# Fitting a helical minibinder to a GntR-type protein

A lone tyrosine stands out at the site we are looking at, the only aromatic residue there. It belongs to our target, an HTH GntR-type domain-containing protein from Actinomycetes. The site extends from the domain carrying that tyrosine along a helix striped with leucines and valines and edged with charges.

Here is the target: MVKKTGQPAYLQIADDLRKQVHGGSLAPGSLLPSTAQLAEQYDASLSVVKMAVGILRNEGLLIGQQGKGVFVQDQEPSESEQLPAMDLVSEVMELRTAVQDLSERLARVESTLSERSDR

And here is the starting design, a 92-residue minibinder with two long helices: SRRLRRKARIIARKLRKLQRQLRDLERELQEYLEGDQGSEEGRRALRRIRRMAAKLRRDLERLQRELSELEEEVAEDVALQEFRRRFGLNNN

Predicted structure:
Amino acid sequence: MVKKTGQPAYLQIADDLRKQVHGGSLAPGSLLPSTAQLAEQYDASLSVVKMAVGILRNEGLLIGQQGKGVFVQDQEPSESEQLPAMDLVSEVMELRTAVQDLSERLARVESTLSERSDR
Amino acid sequence: SRRLRRKARIIARKLRKLQRQLRDLERELQEYLEGDQGSEEGRRALRRIRRMAAKLRRDLERLQRELSELEEEVAEDVALQEFRRRFGLNNN
Repeated sequence: MVKKTGQPAYLQIADDLRKQVHGGSLAPGSLLPSTAQLAEQYDASLSVVKMAVGILRNEGLLIGQQGKGVFVQDQEPSESEQLPAMDLVSEVMELRTAVQDLSERLARVESTLSERSDR
Repeated sequence: SRRLRRKARIIARKLRKLQRQLRDLERELQEYLEGDQGSEEGRRALRRIRRMAAKLRRDLERLQRELSELEEEVAEDVALQEFRRRFGLNNN
């Protein structure tokens, strides 16, 4: 279930799919529903679904097969699959939050200066 | 106070540049996530994204300091005006 929170939809979808892979609902070696099917299921755009799937592919949980689709990885435990995509997503989200914080703080400063100036 | 308004305007311009940098970074990240991350193009995109994020962070940190300084100056100005109002008969 995708909630309307501060977290982007593609991260919520990625989390949900990750839980299904780890919980076994999406069985190892099975074919992932198509992008269109997932978009309908999550009521999300194709781009949002592609981003979510891309995160899981980067994590090694999903693997693309030459025009055959995206499959759930067979769980090869090679723990060397460190995850640059999620590190990047986290960093960009932190940067976005910080820029928003600056915007809100500046707006308060501008309001204060305008009120004192306009008398 | 006119000096403070000018400082705020300069910071606002810098903030708009940061917001553009962020949008560009988010677009690059989206394209990376949607595409073939293991390809040569994907690796090149990854390096570009890391470079963009590092630059944005540096510019962000600089602007955070500038805004904090402005906030302190504004707070001091407000405090001074409140003091004068409470003791407004203090000559001149």

Every structure and outcome we discuss is a prediction, with no measured affinity behind it. At each step, a script makes changes to the best binder so far, which we call the baseline. Changes carry forward only when they improve on it.

## Step 1: L67→Y

We assess the L67→Y variant for binding to the target, and it is predicted to bind about as strongly as the baseline. In the binder's second helix, L67 rests against target L102, R105 and L106. Tyrosine keeps those partners, reaches V109 and hydrogen-bonds to the backbone of R105. Binder E34 and L60 lose some packing, which may offset the gain.

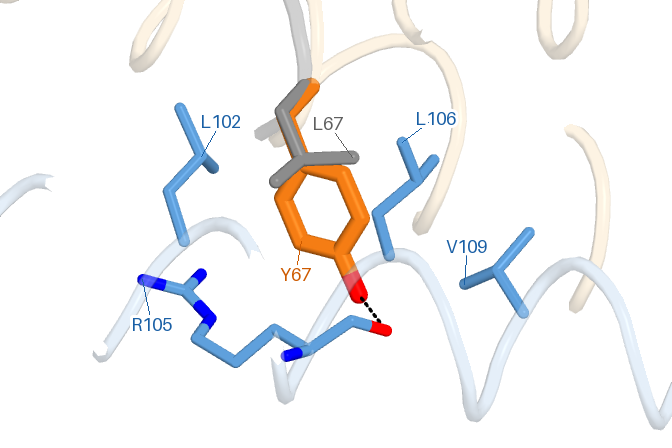
L67→Y, with the old side chain in gray, the new one in orange, and target L102, R105, L106 and V109 in blue. In every panel, a dashed line is a polar contact in that particular model; the text goes by what most predictions agree on, which may be fewer bonds.

## Step 2: A12→S, D77→E, Q81→E

In silico, affinity with A12→S, D77→E and Q81→E is on par with the baseline. Late in the second helix, binder E81 adds a salt bridge to target R116, while position 77 loses its faint contact with that arginine. Binder position 12 stays peripheral. The new charge pair brings no net benefit in this combination.

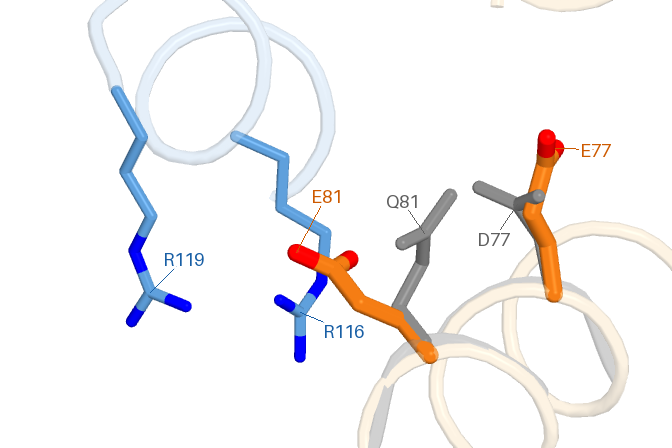
Q81→E and D77→E beside target R116 and R119.

## Step 3: L18→I, S68→A, D77→F

Predicted binding with L18→I, S68→A and D77→F holds. Binder positions 18 and 77 only graze the target, before and after. Alanine at 68 removes the hydroxyl that bonds to target R105, so that hydrogen bond appears dispensable.

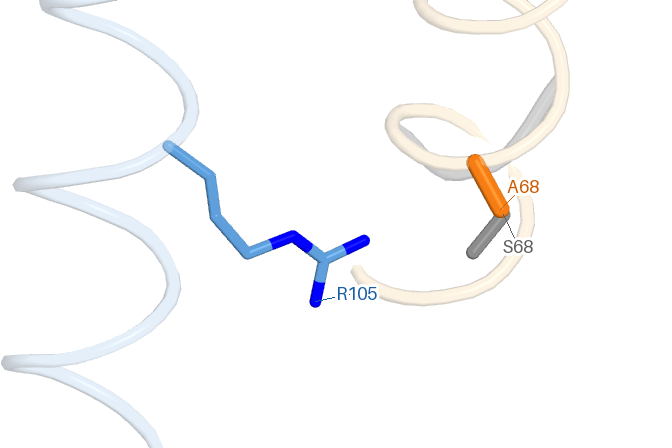
S68→A beside target R105.

## Step 4: L15→M, L22→G, L67→M

Now take L15→M, L22→G and L67→M: this variant is expected to bind about as strongly as the baseline. In the first helix, M15 adds target V99 and L106 to the leucine's partners, L102 and S103. Glycine at 22 gives up target R96 and V99, and M67 keeps the same neighbours. Gains and losses may cancel.

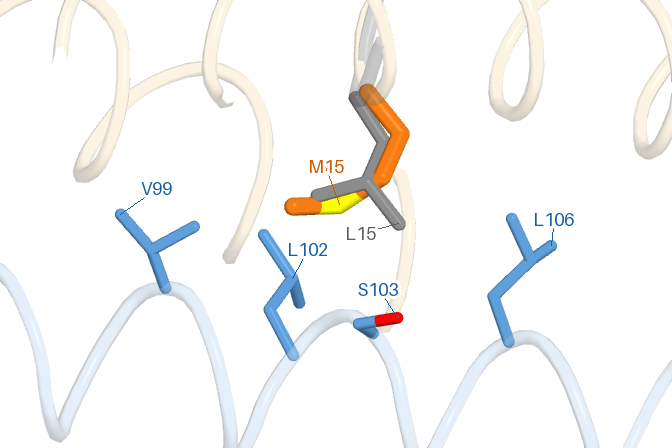
L15→M with target V99, L102, S103 and L106.

## Step 5: L15→F, L25→F, E34→A

Computed affinity with L15→F, L25→F and E34→A stays level with the baseline. Both rings cover more of the target's hydrophobic stripe, F15 adding V99 and L106, and F25 adding L88 and L95. Binder A34 still meets target K50 but lets go of S47 and M51. Binder I11 and L46 also lose packing, so the added coverage may simply replace what is lost.

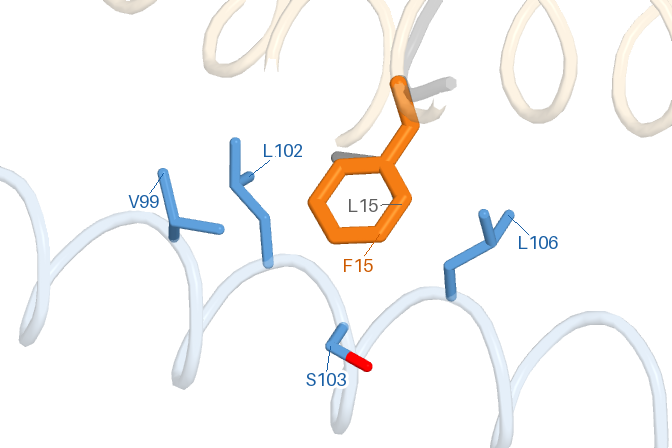
L15→F among target V99, L102, S103 and L106.

## Step 6: L22→D, L60→W, S68→A

With L22→D, L60→W and S68→A, modelled binding holds. Binder D22 trades hydrophobic contact with target V99 for a salt bridge to R96. Binder W60 keeps target A98, V99 and L102 and hydrogen-bonds to the A98 backbone, while A68 drops the bond to target R105. The exchange looks roughly even.

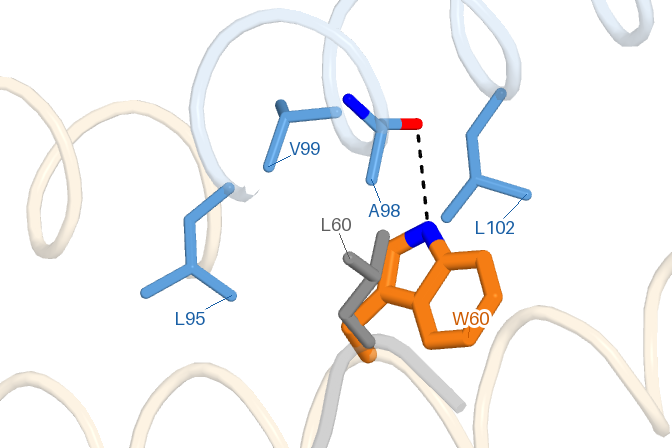
L60→W with target L95, A98, V99 and L102.

## Step 7: R5→Q, L60→A, S68→A

Assessed against the target, the variant with R5→Q, L60→A and S68→A is predicted to bind about as strongly as the baseline. Binder Q5 lies against target L113, as the arginine does. The alanines surrender most of the packing on target A98, V99 and L102, along with the bond to R105. A large side chain at binder position 60 seems optional.

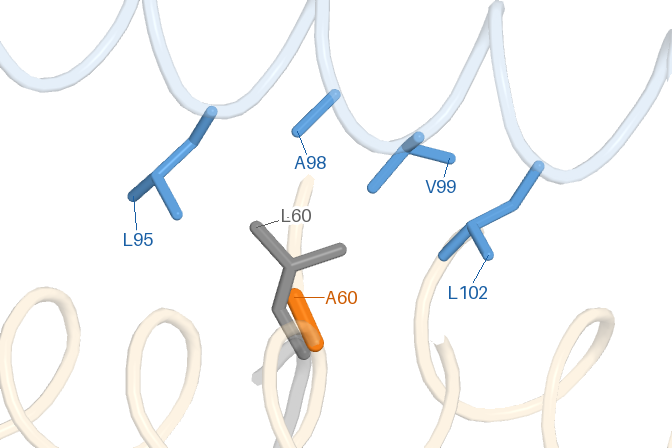
L60→A with target L95, A98, V99 and L102.

## Step 8: L22→Y

In silico, the L22→Y variant's affinity improves over the baseline. Midway along the first helix, the leucine contacts target R96 and V99, whereas tyrosine lies against V92 and R96. A ring with a polar tip plausibly suits this border between hydrophobic stripe and charged edge. The change comes alone, so it earns the credit, and Y22 joins the baseline.

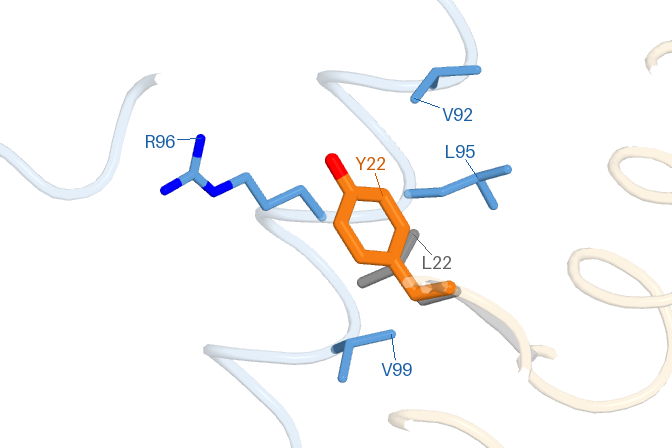
L22→Y with target V92, L95, R96 and V99.

## Step 9: L67→M

Predicted binding with L67→M holds. Methionine meets target L102, R105 and L106 just as leucine does, which suggests that a flexible hydrophobic chain of similar size can do the same job. The baseline keeps its leucine.

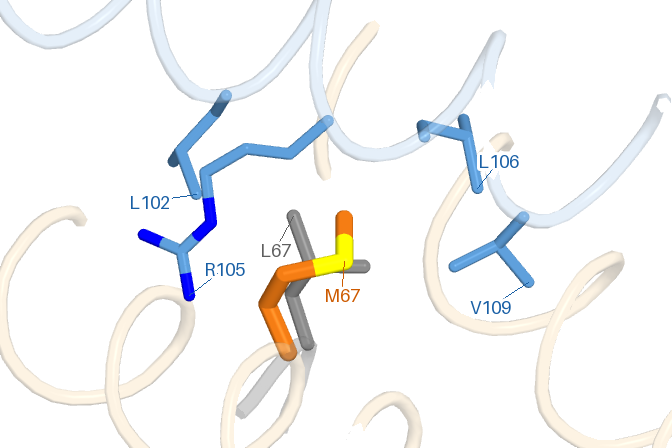
L67→M with target L102, R105, L106 and V109.

## Step 10: A8→K, L46→F, L56→H

Next we assess A8→K, L46→F and L56→H, and the variant is predicted to bind more strongly than the baseline. Where binder A8 hardly reaches the target, lysine stretches across L106, E110 and L113, its long chain suiting the leucines and its charge perhaps favoring the glutamate. Binder F46 turns a glancing contact into packing against target L83 and L88, and H56 retains target L95. We cannot divide the credit; all three carry forward.

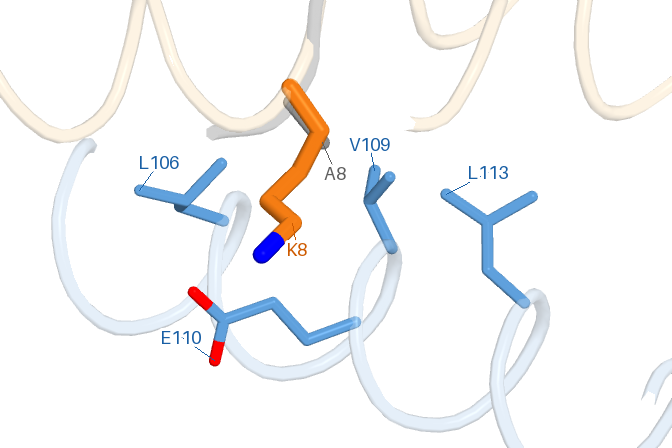
A8→K with target L106, V109, E110 and L113.

## Step 11: R5→S, E34→Y, L67→Y

Computed affinity with R5→S, E34→Y and L67→Y declines sharply from the baseline. Binder S5 loses the arginine's hydrogen bond to target S117. Binder Y34 leaves target S47 and M51 for V53 and R57, and neighbouring binder L33 loses target Y10. Binder Y67 adds contacts much as it does in step 1, where it is neutral. Disruption at the end of the first helix is a plausible cause, though it is not isolated.

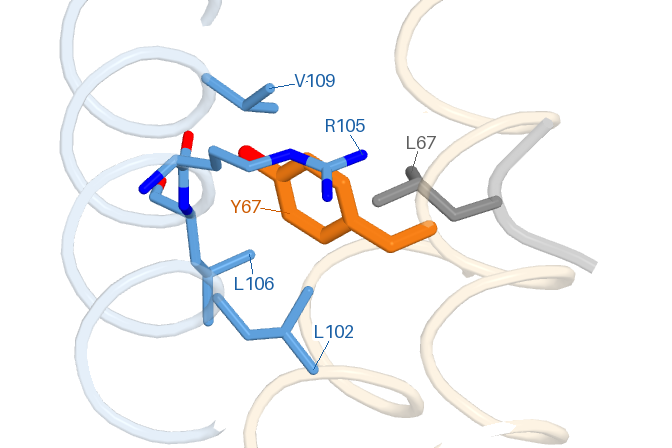
L67→Y beside target L102, R105, L106 and V109.

## Step 12: L15→K, S68→R, Q81→E

Modelled binding with L15→K, S68→R and Q81→E holds. Binder K15 loses target L102 but keeps S103 and L106, presumably through its hydrocarbon stem. Binder R68 gives up the hydrogen bond to target R105, and E81 again pairs with target R116 without a net gain.

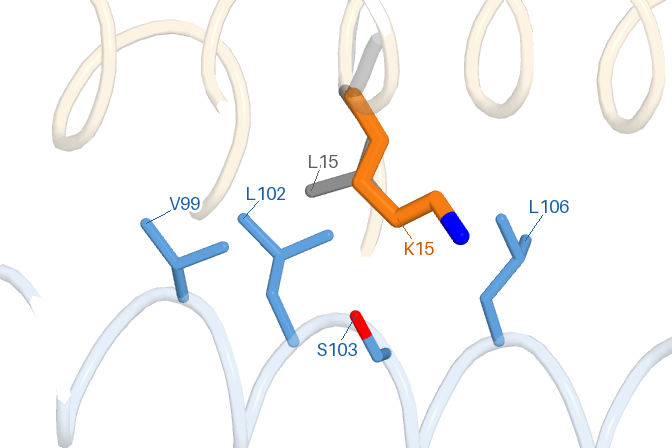
L15→K with target V99, L102, S103 and L106.

## Step 13: Y22→F

The Y22→F variant is predicted to bind less strongly than the baseline. Only a hydroxyl is removed, and either ring contacts target V92, L95 and R96, so the local packing does not explain the drop. Farther along, binder Q30 loses target S47 and M51, although salt bridges appear elsewhere. The hydroxyl seems to matter, perhaps for how the helix sits, and Y22 stays.

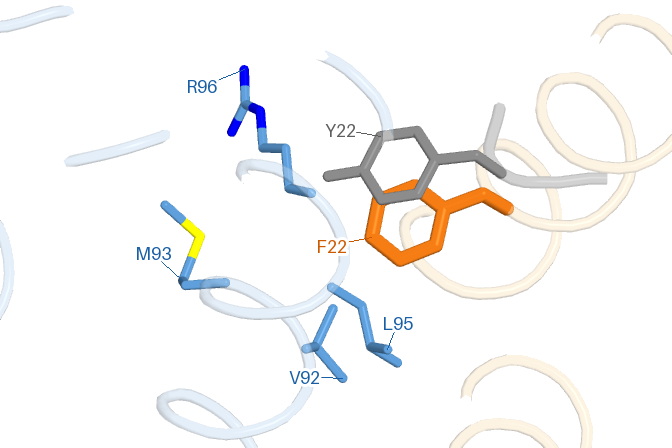
Y22→F with target V92, M93, L95 and R96.

## Step 14: E82→D

In silico, the E82→D variant's affinity is on par with the baseline. Neither acid makes a lasting target contact from this spot late in the second helix, so shortening the side chain probably has little to disturb.

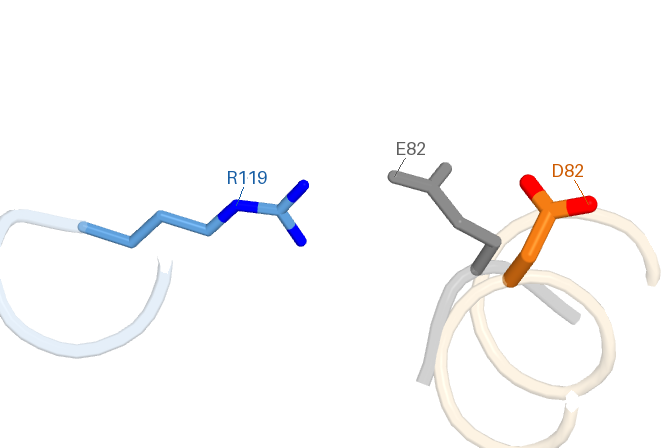
E82→D with target R119.

## Step 15: I11→V, L29→R, L63→M

Predicted binding with I11→V, L29→R and L63→M worsens greatly. Binder L29 nestles among target L88, V89 and V92. Arginine hydrogen-bonds to target Y10 but abandons L88 and V89, and binder L33 loses target Y10 and V89. Contacts at binder positions 11 and 63 stay as they are, so the likeliest explanation is a charge intruding on a hydrophobic cluster.

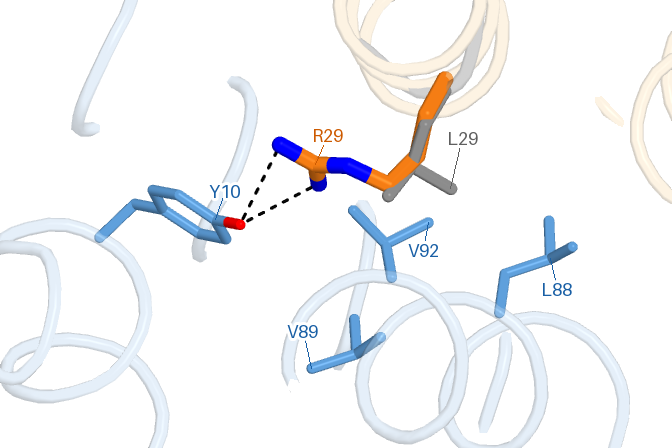
L29→R with target Y10, L88, V89 and V92.

## Step 16: L60→A, D77→W, R85→E

With L60→A, D77→W and R85→E, the variant is expected to bind more strongly than the baseline. Binder D77 has a salt bridge to target R116; tryptophan replaces it with a broad ring against both L113 and R116. Binder A60 sheds packing, and E85 has no stable target contact. Elsewhere, binder Q19 gains a hydrogen bond to target S103. The tryptophan is a tempting explanation, but nothing isolates it. All three join the baseline.

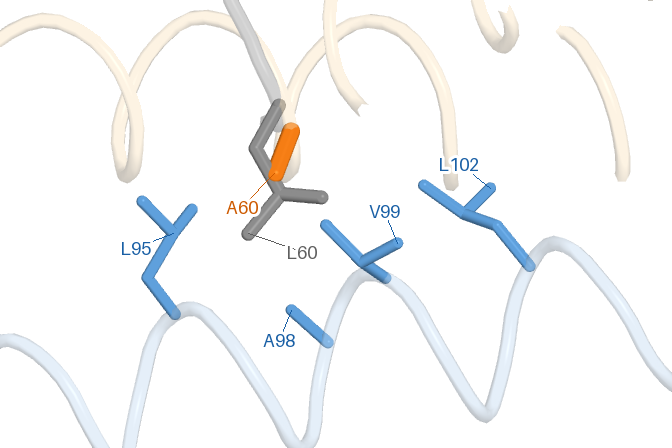
L60→A beside target L95, A98, V99 and L102.

## Step 17: L4→M

Computed affinity with L4→M is comparable to the baseline. Near the binder's N-terminus, leucine rests on target L113, while methionine only brushes it. Binder K8, V74 and W77 also cover that residue, which may cushion the loss.

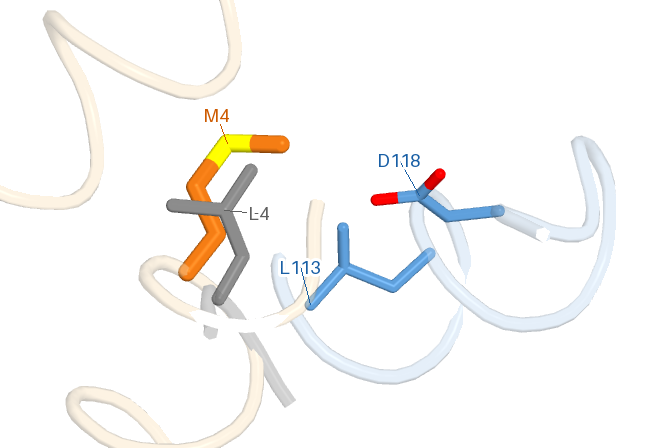
L4→M with target L113 and D118.

## Step 18: E34→D, R57→L, W77→Q

Modelled binding with E34→D, R57→L and W77→Q worsens greatly. The shorter binder D34 loses target S47, K50 and M51, making only a backbone hydrogen bond to the target's R57, and binder L33 slips off target Y10 and I55. The binder's own position 57 swaps a salt bridge with target E94 for packing, while Q77 releases target L113 and R116. Both ends of the interface loosen, which may explain the size of the fall.

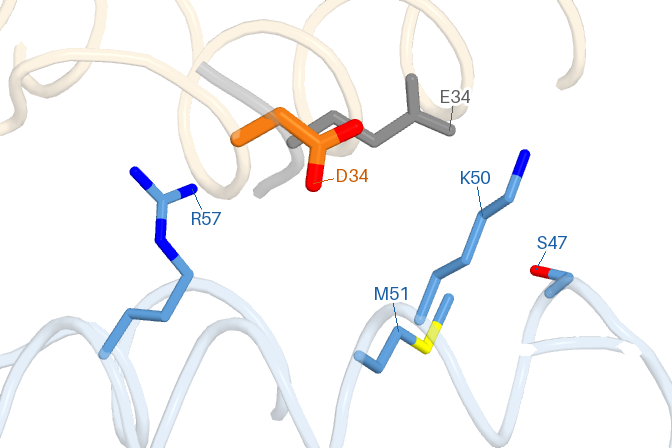
E34→D with target S47, K50, M51 and R57.

## Step 19: L18→W, F46→V, V78→Y

The variant with L18→W, F46→V and V78→Y is predicted to bind far less strongly than the baseline. Binder V46 keeps target L88 but no longer reaches the loop residues L83 and P84. Binder W18 and Y78 add target L102 and T112 respectively, yet binder L4, L15 and R43 lose packing. The uncovered loop, crowding by the new rings, or both could be responsible.

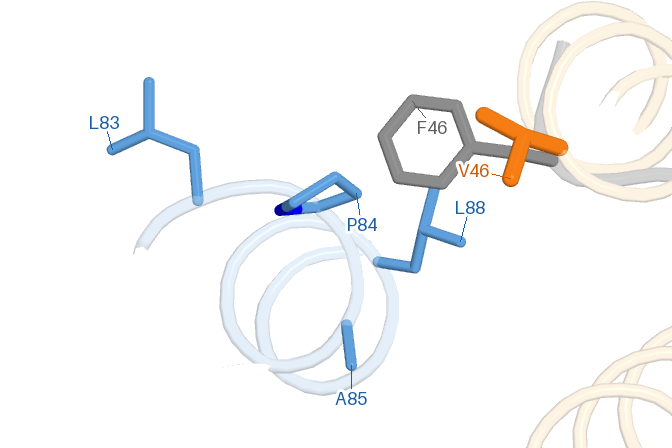
F46→V with target L83, P84, A85 and L88.

## What this target wants

The best design overall comes from step 16. It carries A8→K, L22→Y, L46→F, L56→H, L60→A, D77→W and R85→E. It is predicted to bind far better than the start, and its interface is modelled with confidence.

Here is its sequence: SRRLRRKKRIIARKLRKLQRQYRDLERELQEYLEGDQGSEEGRRAFRRIRRMAAKHRRDAERLQRELSELEEEVAEWVALQEFRERFGLNNN

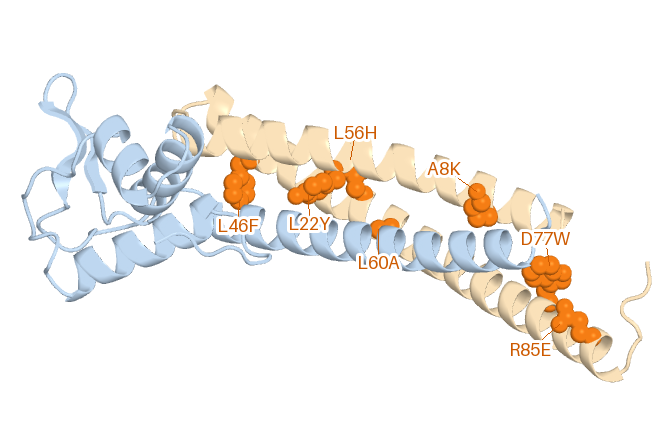
The whole final complex, with the target in pale blue, the binder in pale orange, and side chains that differ from the start as orange spheres.

The predictions favor a hydrophobic seam along the target's long helix, supplied by binder L15, L25, L29, L63, L67, L70 and V74. Positions 15 and 67 accept several sizeable side chains. Where the seam meets target charges, the favored residues combine nonpolar surface with a polar group. Binder Y22 against target R96 is the clearest case, hydroxyl included. Binder K8 near target E110 and W77 near target R116 fit the pattern, though each arrives with other changes. That caution also applies to the ring of binder F46 on the target's L83 loop.

Around the target's tyrosine, the predictions favor keeping binder L29 and L33, since every variant that parts L33 from target Y10 fares much worse. At binder position 34 they accept glutamate or alanine, whereas tyrosine and aspartate appear only in much poorer combinations.

They also argue against arginine at binder position 29 and against shrinking the rings at 46 and 77, again on the evidence of combined changes. Bulk at 60, a hydrogen bond from 68 and an extra salt bridge from 81 show little predicted value. What the models favor is broader packing at the edges of the site, with the hydrophobic cluster around target Y10 left intact.